Substitutions in a minibinder against an HTH merR-type domain-containing protein

The target was an HTH merR-type domain-containing protein from Lactobacillaceae.

Target sequence: MTNINPFSILKNVALGSTQVAHAAGVTSRQLRYWETQGYIKSLPEMVSNTRQYNLATVIKVMAIKQGLDSGLSLSGAVEAAKNIRDQSNYIGRFISETYQGYQQNNDGTVTLDFGSVKDHPEEKVTGVIGNKDSYFKITK

Starting binder sequence: MDEAFDYLKSLLEKAKEDPETDESDVNVLELLVELVGKIKDEEERDAAAAYAIIFFFVWRRESKKKQ

A model of the two together, with the target as the first chain:
Amino acid sequence: MTNINPFSILKNVALGSTQVAHAAGVTSRQLRYWETQGYIKSLPEMVSNTRQYNLATVIKVMAIKQGLDSGLSLSGAVEAAKNIRDQSNYIGRFISETYQGYQQNNDGTVTLDFGSVKDHPEEKVTGVIGNKDSYFKITK
Amino acid sequence: MDEAFDYLKSLLEKAKEDPETDESDVNVLELLVELVGKIKDEEERDAAAAYAIIFFFVWRRESKKKQ
């Protein structure tokens, strides 16, 4: 598989601004203001007279709203939203590049294959979803 | 190959049934399920669901830090 950024899929889904405002608990006027300030971007469109936002932008709107509700300034909330996006991107990229598959065990636990330790092909990184907790281990 | 999307939906259902769950968690999960559910291709839908799950847990962790 080519190096498809898993976050590119999030750009292929669009919602109208009214739906986004309602779901995120913000007003359409706030969305327009944030767009004017360059904090979010709507999708280019030619046919519809409604603004549309992709999933990545909707996620940013929700994160900005949460920052505002916690008492941050708008610029501070935008910065906090970038932090959440960056963490999510790094986690998603790491998993997409390392995860190989899973096996469901007879005792109800699940083993996740993350490949070998770098430069140590005999040492495999295994995730375990256990009955009480989840953890990593090195096997063989 | 809808395992991530099924799990995302189960997170929403459990959140709706638990009265101690923050309403914001329910609202975010509802939006994520709706958005991911618009994707018709099964592989793309499940990949988007996997990201949505990661985002939800990162978002929840960050939203519970002191303000």
């Amino acid at each position: 598989m080519t190096n498809i950024n898993p976050f590119s899929i999030l750009k292929n889904v669009a919602l109208g601004s009214t739906q986004v405002a309602h779901a995120a608990g913000v007003t359409s006027r706030q969305l327009r203001y944030w767009e004017t300030q360059g904090y979010i971007k709507s999708l280019p469109e030619m046919v519809s007279n409604t603004r549309q936002y992709n999933l990545a932008t909707v996620i940013k709107v929700m994160a900005i709203k949460q920052g505002l509700d916690s008492g941050l300034s708008l610029s501070g909330a935008v910065e906090a939203a970038k932090n959440i996006r960056d963490q999510s991107n790094y986690i998603g990229r790491f998993i997409s590049e390392t995860y190989q598959g899973y096996q469901q065990n007879n005792d109800g636990t699940v083993t996740l294959d993350f490949g070998s330790v770098k430069d140590h092909p005999e040492e495999k990184v295994t995730g375990v979803i256990g009955n009480k907790d989840s953890y990593f281990k090195i096997t063989k | 190959m809808d395992e991530a999307f099924d799990y995302l939906k189960s997170l929403l259902e459990k959140a709706k049934e638990d009265p101690e769950t923050d309403e914001s968690d329910v609202n975010v999960l509802e939006l994520l399920v709706e958005l991911v559910g618009k994707i018709k291709d099964e592989e793309e839908r499940d990949a988007a669901a996997a990201y949505a799950i990661i985002f939800f847990f990162v978002w929840r962790r960050e939203s519970k830090k002191k303000q």

None of these binders was made or assayed, and all structures and effects on binding are computed predictions.

1. The first round applied E3M/F55M to the starting binder, whose Glu3 touched target Tyr102 and whose Phe55 lay against target Ile59, Met62 and Ile84. Predicted affinity hardly moved, so the starting sequence remained the working design. Met3 found no steady partner, and Met55 kept only target Ile59. The contacts do not explain why this thinner packing carried no clear cost.

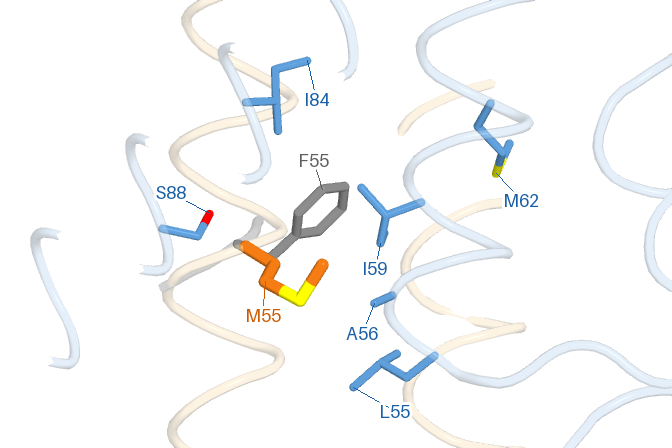
F55M near target Ile59, Met62 and Ile84, with the old side chain in gray, the new one in orange and target residues in blue. Only one of the repeated predictions is pictured each time, with dashes for its possible hydrogen bonds; the text goes by what most predictions agree on, which may be fewer bonds.

2. K38S/I54N replaced Lys38, which touched target Val13 and hydrogen-bonded to the backbone of target Ala14, and Ile54, which rested on target Ser88 and Ile91. The pair was expected to leave affinity about the same and was set aside. The variant could not be placed reliably on the target, so its contacts are unknown and the result is weak evidence of tolerance.

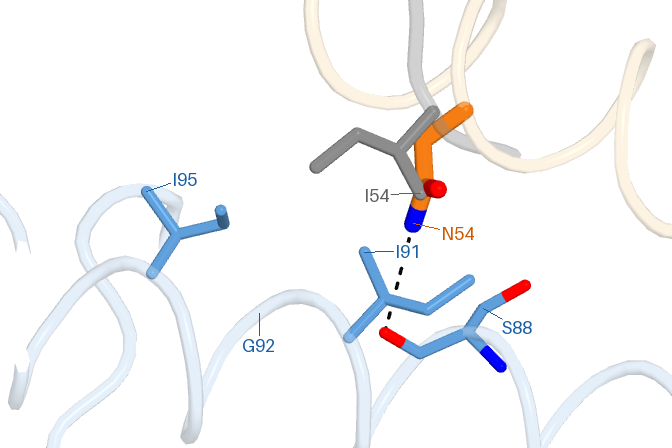
I54N beside target Ser88, Ile91, Gly92 and Ile95.

3. L31H/F55Y altered Leu31 in helix 2, which met target Ala23, Val58 and Met62, and Phe55 in helix 3, which met target Ile59, Met62 and Ile84. No appreciable change in affinity was predicted, and neither substitution was kept. His31 hydrogen-bonded to the backbone of target Ala23 and still touched Met62, while Tyr55 added target Ala63 to the old ring's partners. Contacts lost by binder Val28 and Leu35 may have offset these additions.

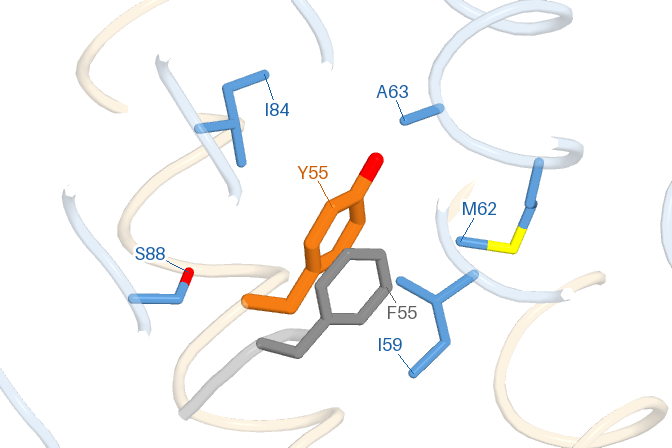
F55Y among target Ile59, Met62, Ala63 and Ile84.

4. W59F/K66L changed the far end of helix 3, where Trp59 lay on target Gln66 and Ile84 and Lys66 had no lasting contact. This pair was expected to enhance affinity and entered the working design. Phe59 settled against target Ala63 and Gln66, and Leu66 reached target Ser70 and Leu72. Pairing two leucines plausibly extended the hydrophobic interface, although the smaller ring may also have contributed.

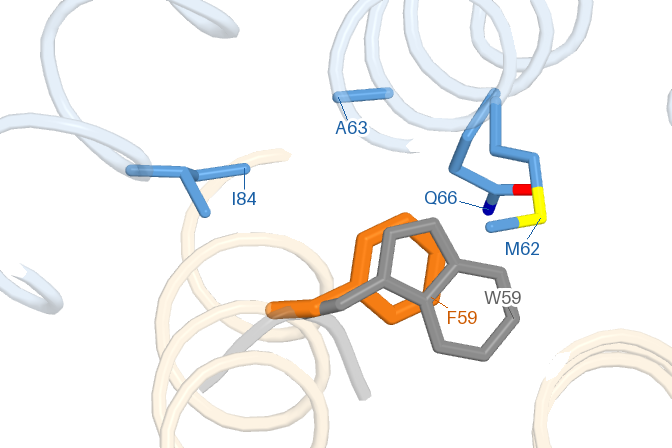
W59F with target Met62, Ala63, Gln66 and Ile84.

5. L31G/V58P removed Leu31 from target Ala23 and Met62, and Val58 from target Ile84 and Gln87. Affinity was predicted to rise, and both substitutions were carried forward. Gly31 only grazed its old partners, Pro58 met target Gln87 and Ser88, and the binder shifted so that its Ser24 and Asp25 hydrogen-bonded to target Gln66. Binder Ile54 left target Ser88 and Ile91. Glycine and proline usually destabilize helices, so the benefit may have come from the new seating more than from either residue's own contacts.

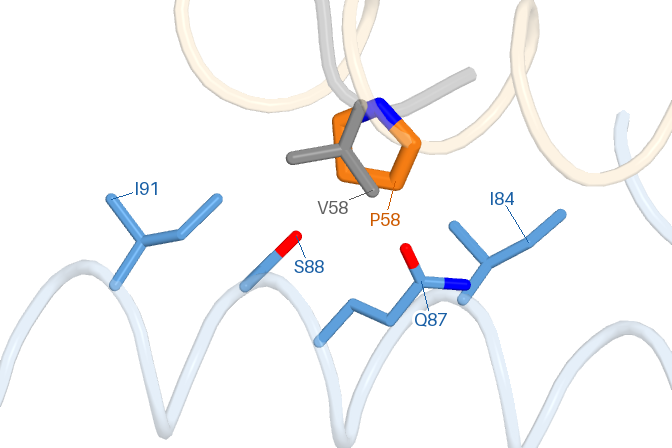
V58P near target Ile84, Gln87, Ser88 and Ile91.

6. E43Q/E44P fell at the start of helix 3, where Glu43 brushed target Ile9 and Glu44 leaned on target Ile9 and Val13. The change was expected to reduce affinity greatly and was discarded. No dependable binding arrangement emerged. Proline lacks a backbone amide hydrogen and may have distorted this turn, but its effect cannot be separated from the loss of both negative charges.

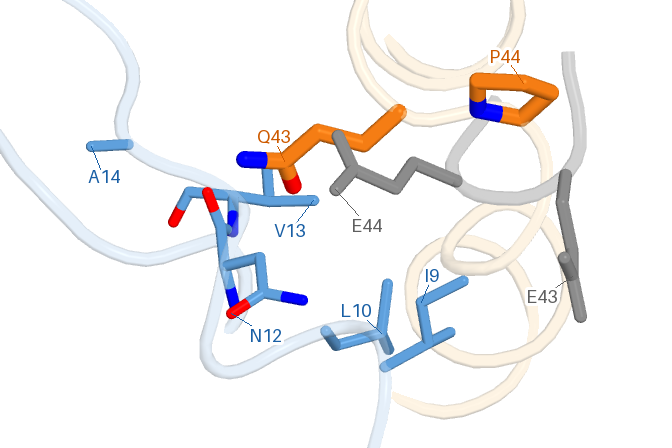
E43Q/E44P laid onto the earlier design's pose, near target Ile9, Leu10 and Val13.

7. In I39T/Y51F, loop residue Ile39 had only skimmed target Val13, whereas Tyr51 had sat among target Phe7, Leu10, Leu55, Ala56 and Ile59. A large drop in affinity was predicted, and the working design stood. The modelled complex was too uncertain to show new contacts. The tyrosine hydroxyl may have mattered, or the smaller, more polar threonine may have unsettled the loop joining the binder's contact helices.

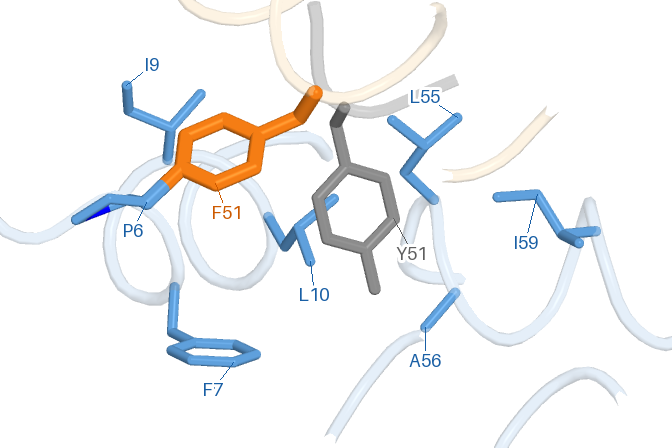
Y51F among target Phe7, Leu10, Leu55, Ala56 and Ile59.

8. E44I/I54N exchanged Glu44, next to target Ile9 and Val13, and Ile54, which by now touched target Phe7. Together they were expected to enhance affinity, and both were adopted. Ile44 lay against target Ile9, Asn54 made only faint contact with target Phe7 and Ser88, and binder Glu62 picked up target Asn83. A hydrocarbon side chain probably suited target Ile9 better than a carboxylate, which is costly to shield from water, though neither substitution was tried alone.

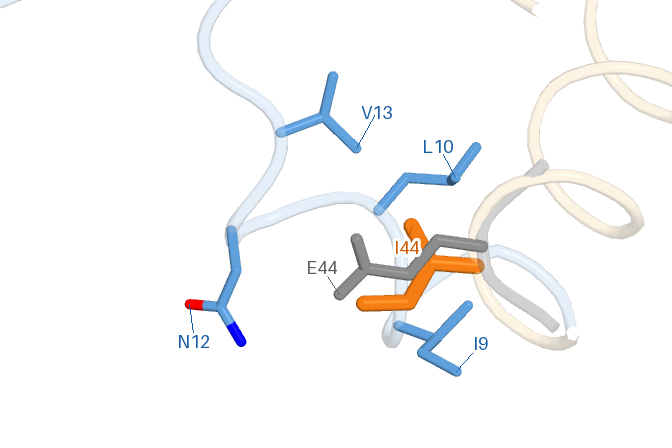
E44I beside target Ile9, Leu10, Asn12 and Val13.

9. E62Y/S63M replaced Glu62, which touched target Asn83 and Ile84 and hydrogen-bonded to Gln87, and Ser63, which scarcely reached target Gln66. Predicted affinity improved, making this the working design. Tyr62 covered target Ala80, Asn83 and Ile84, Met63 ran along target Gln66, and the backbone of binder Asn54 gained a hydrogen bond to target Ser88. The larger side chains probably buried enough surface to outweigh the hydrogen bonds lost at binder positions 25 and 62.

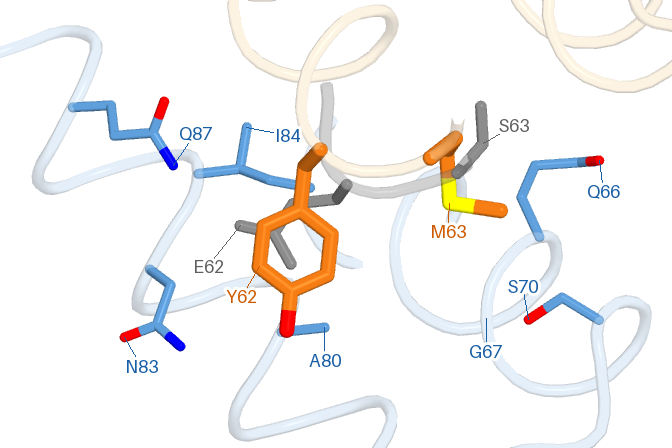
E62Y/S63M with target Gln66, Ala80, Asn83, Ile84 and Gln87.

10. I39L/M63Q involved Ile39, then resting on target Val13, and Met63, on target Gln66. These substitutions were expected to reduce affinity sharply and were dropped. Leu39 made only glancing contact with target Val13 and Leu15, Gln63 held no steady contact, and binder Phe55 lost target Ala63 and Ile84. Looser nonpolar packing at both sites is a likely cause, with the share of each unknown.

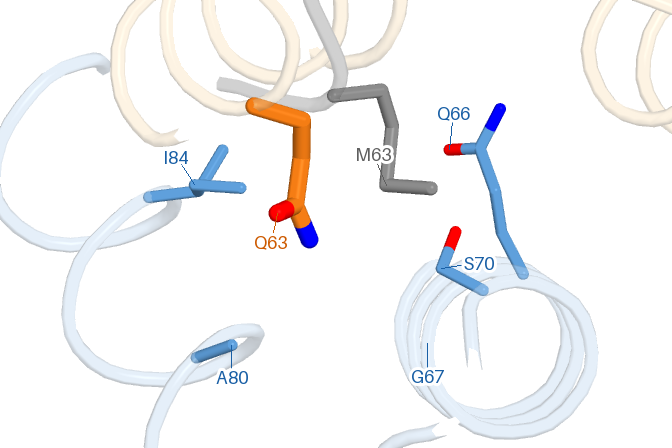
M63Q near target Gln66, Gly67, Ser70 and Ile84.

11. S24A/E43A trimmed Ser24, which touched target Gln66, and Glu43, which touched target Ile9. Expected affinity stayed level, and the working design was unchanged. Ala24 still met target Gln66, while Ala43 nearly lost target Ile9. Neither the serine hydroxyl nor the glutamate's charge and length seemed essential.

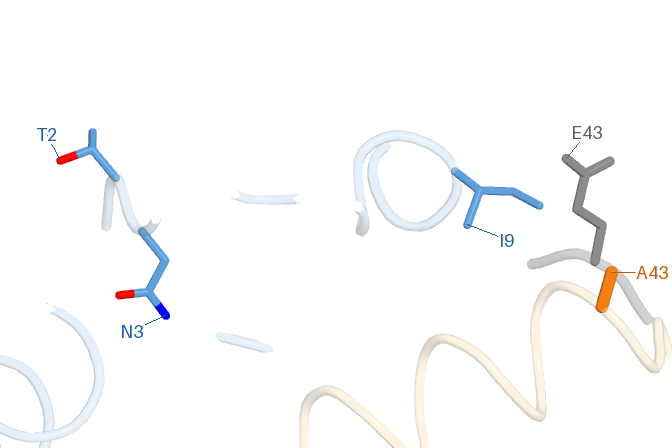
E43A beside target Thr2, Asn3 and Ile9.

12. D6N/L35I/P58V changed Asp6, which had no regular target partner, Leu35, which met target Gln19, Val20 and Ala23, and Pro58, which met target Ser88. The combination was predicted to be neutral for affinity and was not retained. Asn6 stayed out of contact, Ile35 reached target Leu15, Gln19, Ala23 and Val58, and binder Val58 touched target Ile84, Gln87 and Ser88. Losing the backbone hydrogen bond from binder Asn54 may have cancelled the broader packing. Proline itself appeared dispensable in this setting.

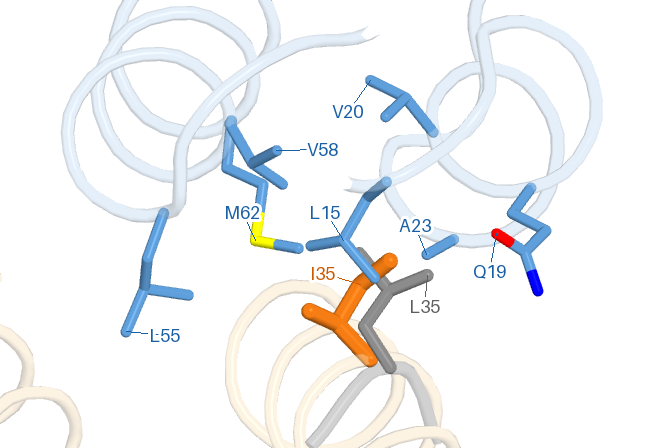
L35I among target Leu15, Gln19, Val20, Ala23 and Val58.

13. Before L35I/K38S/A50I, Leu35 lay against target Gln19, Val20 and Ala23, Lys38 against target Gln19, and Ala50 against target Phe7. The trio was expected to enhance affinity and joined the working design. Ile35 repeated its contacts from round 12, Ser38 hydrogen-bonded to target Gln19, Ile50 stayed on target Phe7, and binder Leu32 gained target Ile59. L35I and K38S had each appeared in a neutral round, so the gain may reflect the larger nonpolar surface of Ile50 or the substitutions acting together.

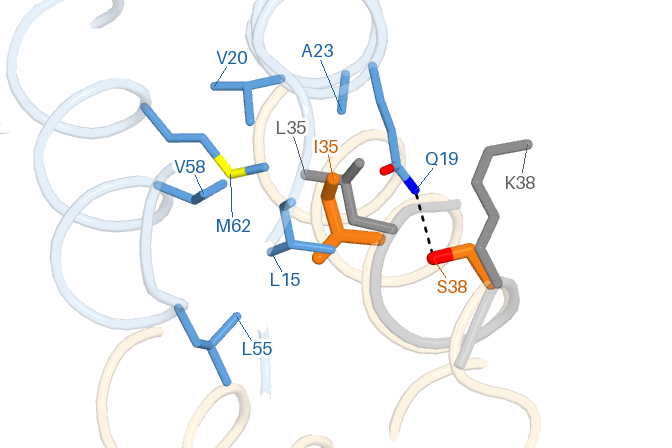
L35I/K38S with target Leu15, Gln19, Ala23 and Val58.

14. I44E/F55E put glutamates in place of Ile44, on target Ile9, and Phe55, on target Ile59, Ala63 and Ile84. Affinity was predicted to fall, so both were rejected. Glu44 touched target Ile9 and Val13, while Glu55 kept target Ile59 and formed a salt bridge with target Arg85. That ion pair apparently could not repay the lost ring packing and the cost of placing charges on nonpolar surfaces.

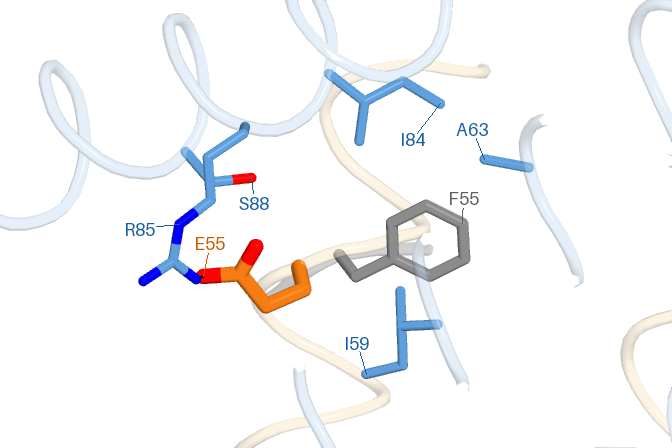
F55E near target Ile59, Ala63, Ile84 and Arg85.

15. V28A/F55I shrank Val28, which touched target Gln66, and Phe55, which spanned target Ile59, Ala63 and Ile84. A steep reduction in affinity was expected, and the working design was kept. Ala28 only brushed target Met62 and Gln66, Ile55 missed target Ala63, and binder Ser24, Leu32 and Asn54 each lost an interaction. Removing bulk from both helices probably loosened the fit. Since methionine at binder position 55 had been tolerated earlier, loss of the ring alone may not explain the drop.

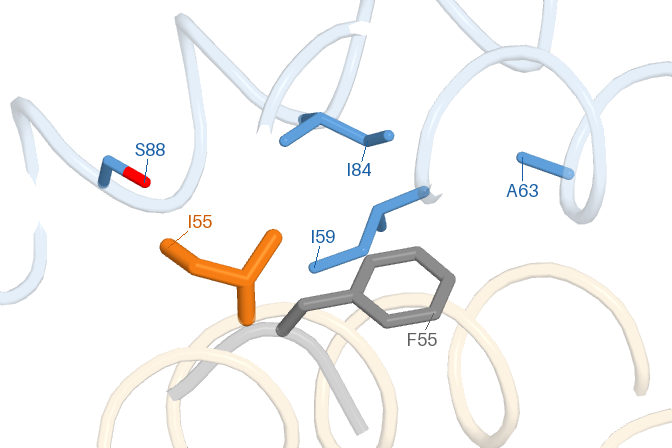
F55I with target Ile59, Ala63, Ile84 and Ser88.

16. G31A/L32M/A47E altered Gly31, at the fringe of target Ala23 and Met62, Leu32, on target Ile59 and Met62, and Ala47, on target Ile9 and Leu10. The predictions showed little difference in affinity, and none was carried forward. Ala31 met target Met62, while Met32 and Glu47 kept their predecessors' partners. The glutamate may have been tolerated because its methylene groups could lie on the nonpolar surface with the charge facing water.

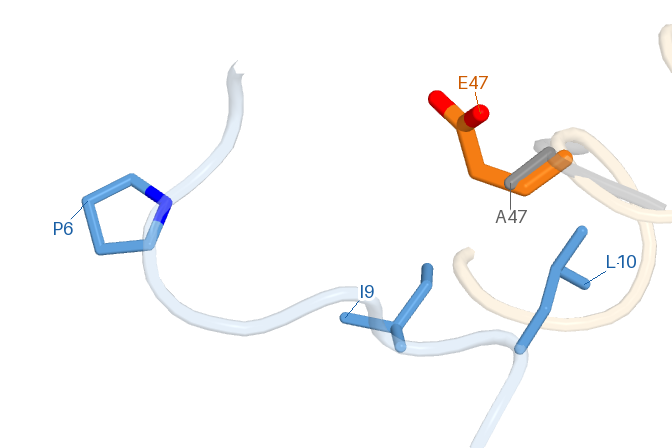
A47E beside target Pro6, Ile9 and Leu10.

17. V28M/A52M lengthened Val28, next to target Gln66, and Ala52, just within reach of target Ile59. The pair was expected to reduce affinity and was left out. Met28 touched target Met62 and Gln66, and Met52 reached target Ile59, but binder Leu32 lost that same isoleucine, and binder Asn54 and Pro58 lost their interactions with target Ser88. The methionines may have crowded the interface and displaced neighbours that already fitted.

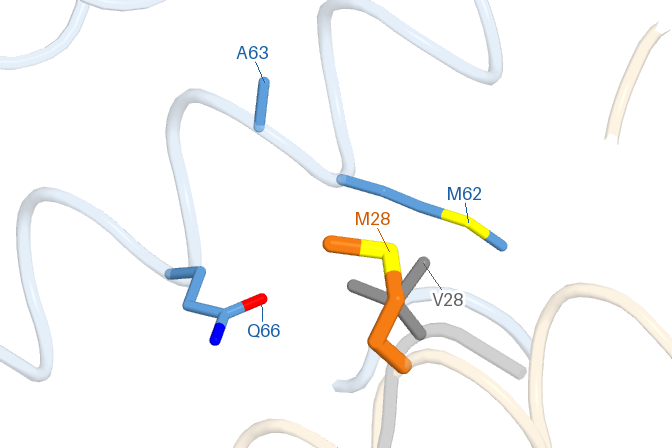
V28M near target Met62, Ala63 and Gln66.

18. G31P/A52V replaced two lightly engaged residues, Gly31 near target Ala23 and Met62 and Ala52 near target Ile59. Affinity was expected to hold steady, so the working design stayed as it was. Pro31 made fuller contact with both its partners, Val52 remained marginal, and binder Glu34 lost its hydrogen bond to target His22. Local gains seem to have been balanced by losses farther along helix 2.

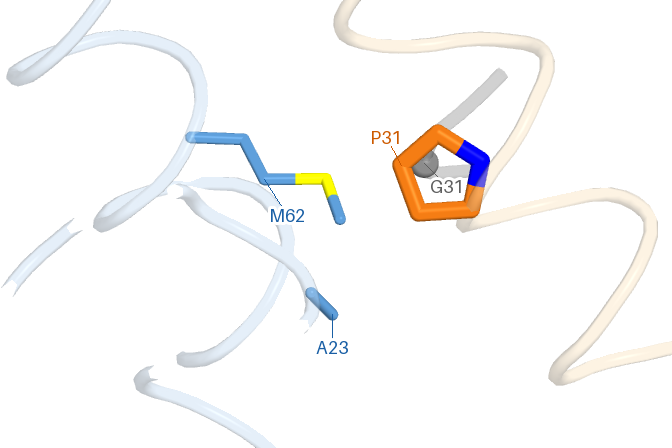
G31P with target Ala23 and Met62.

19. S24E/N27T/Y51L changed Ser24, which lay on target Gln66, Asn27, which grazed it, and Tyr51, which was surrounded by target Phe7, Leu10, Leu55, Ala56 and Ile59. This set was expected to reduce affinity and was not adopted. Glu24 and Thr27 hardly met target Gln66, Leu51 fell short of target Ala56, and binder Leu32 lost target Ile59. Leucine may have underfilled the pocket or lacked a useful hydroxyl, though the helix 2 substitutions could share the blame.

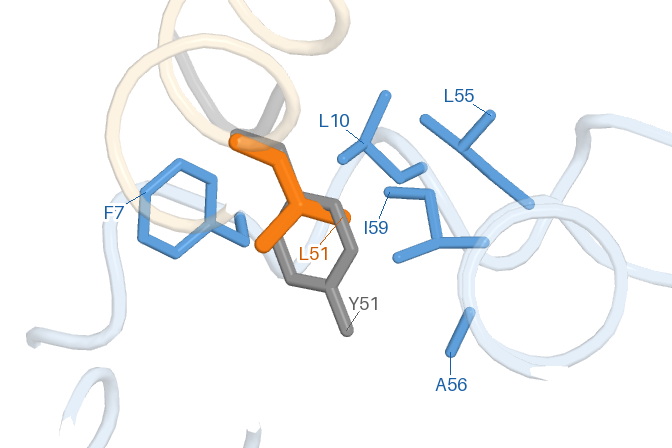
Y51L among target Phe7, Leu10, Leu55, Ala56 and Ile59.

The best design overall came from round 13 and carried L31G/L35I/K38S/E44I/A50I/I54N/V58P/W59F/E62Y/S63M/K66L. Its interface was modelled with confidence, and its predicted affinity was far better than that of the starting binder.

Final binder sequence: MDEAFDYLKSLLEKAKEDPETDESDVNVLEGLVEIVGSIKDEEIRDAAAIYAINFFFPFRRYMKKLQ

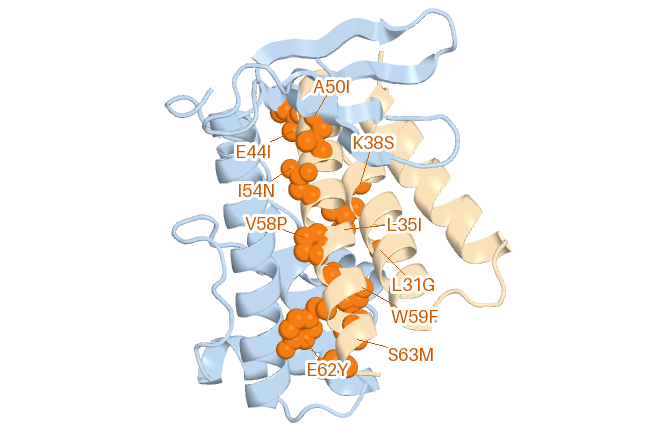
The whole final complex, with the target in pale blue, the binder in pale orange and side chains that differ from the start as orange spheres.

Against this target, the predictions favored a long, largely nonpolar face on binder helix 3. At its centre, Tyr51 filled the pocket formed by target Phe7, Leu10, Leu55, Ala56 and Ile59, and a large uncharged residue, here Phe55, bridged target Ile59, Ala63 and Ile84. Aliphatic side chains at binder positions 44 and 50 covered target Ile9 and Phe7. At the other end, aromatic Phe59 and Tyr62 and nonpolar Met63 and Leu66 spread over target Gln66, Leu72, Ala80 and Ile84. On helix 2, the favored arrangement combined medium-sized hydrophobic residues at positions 28, 32 and 35 with hydrogen bonds from Glu34 and Ser38 to target His22 and Gln19, while binder position 31 accepted varied residues.

The predictions disfavored variants that replaced binder Ile39 or Tyr51, shrank or enlarged Val28, or put proline at position 44, glutamate or isoleucine at 55, or glutamine at 63. Each of these came with other substitutions, so the individual warnings remain inferences. They also favored preserving existing packing, such as binder Leu32 against target Ile59, over adding a hydrogen bond or salt bridge at its expense.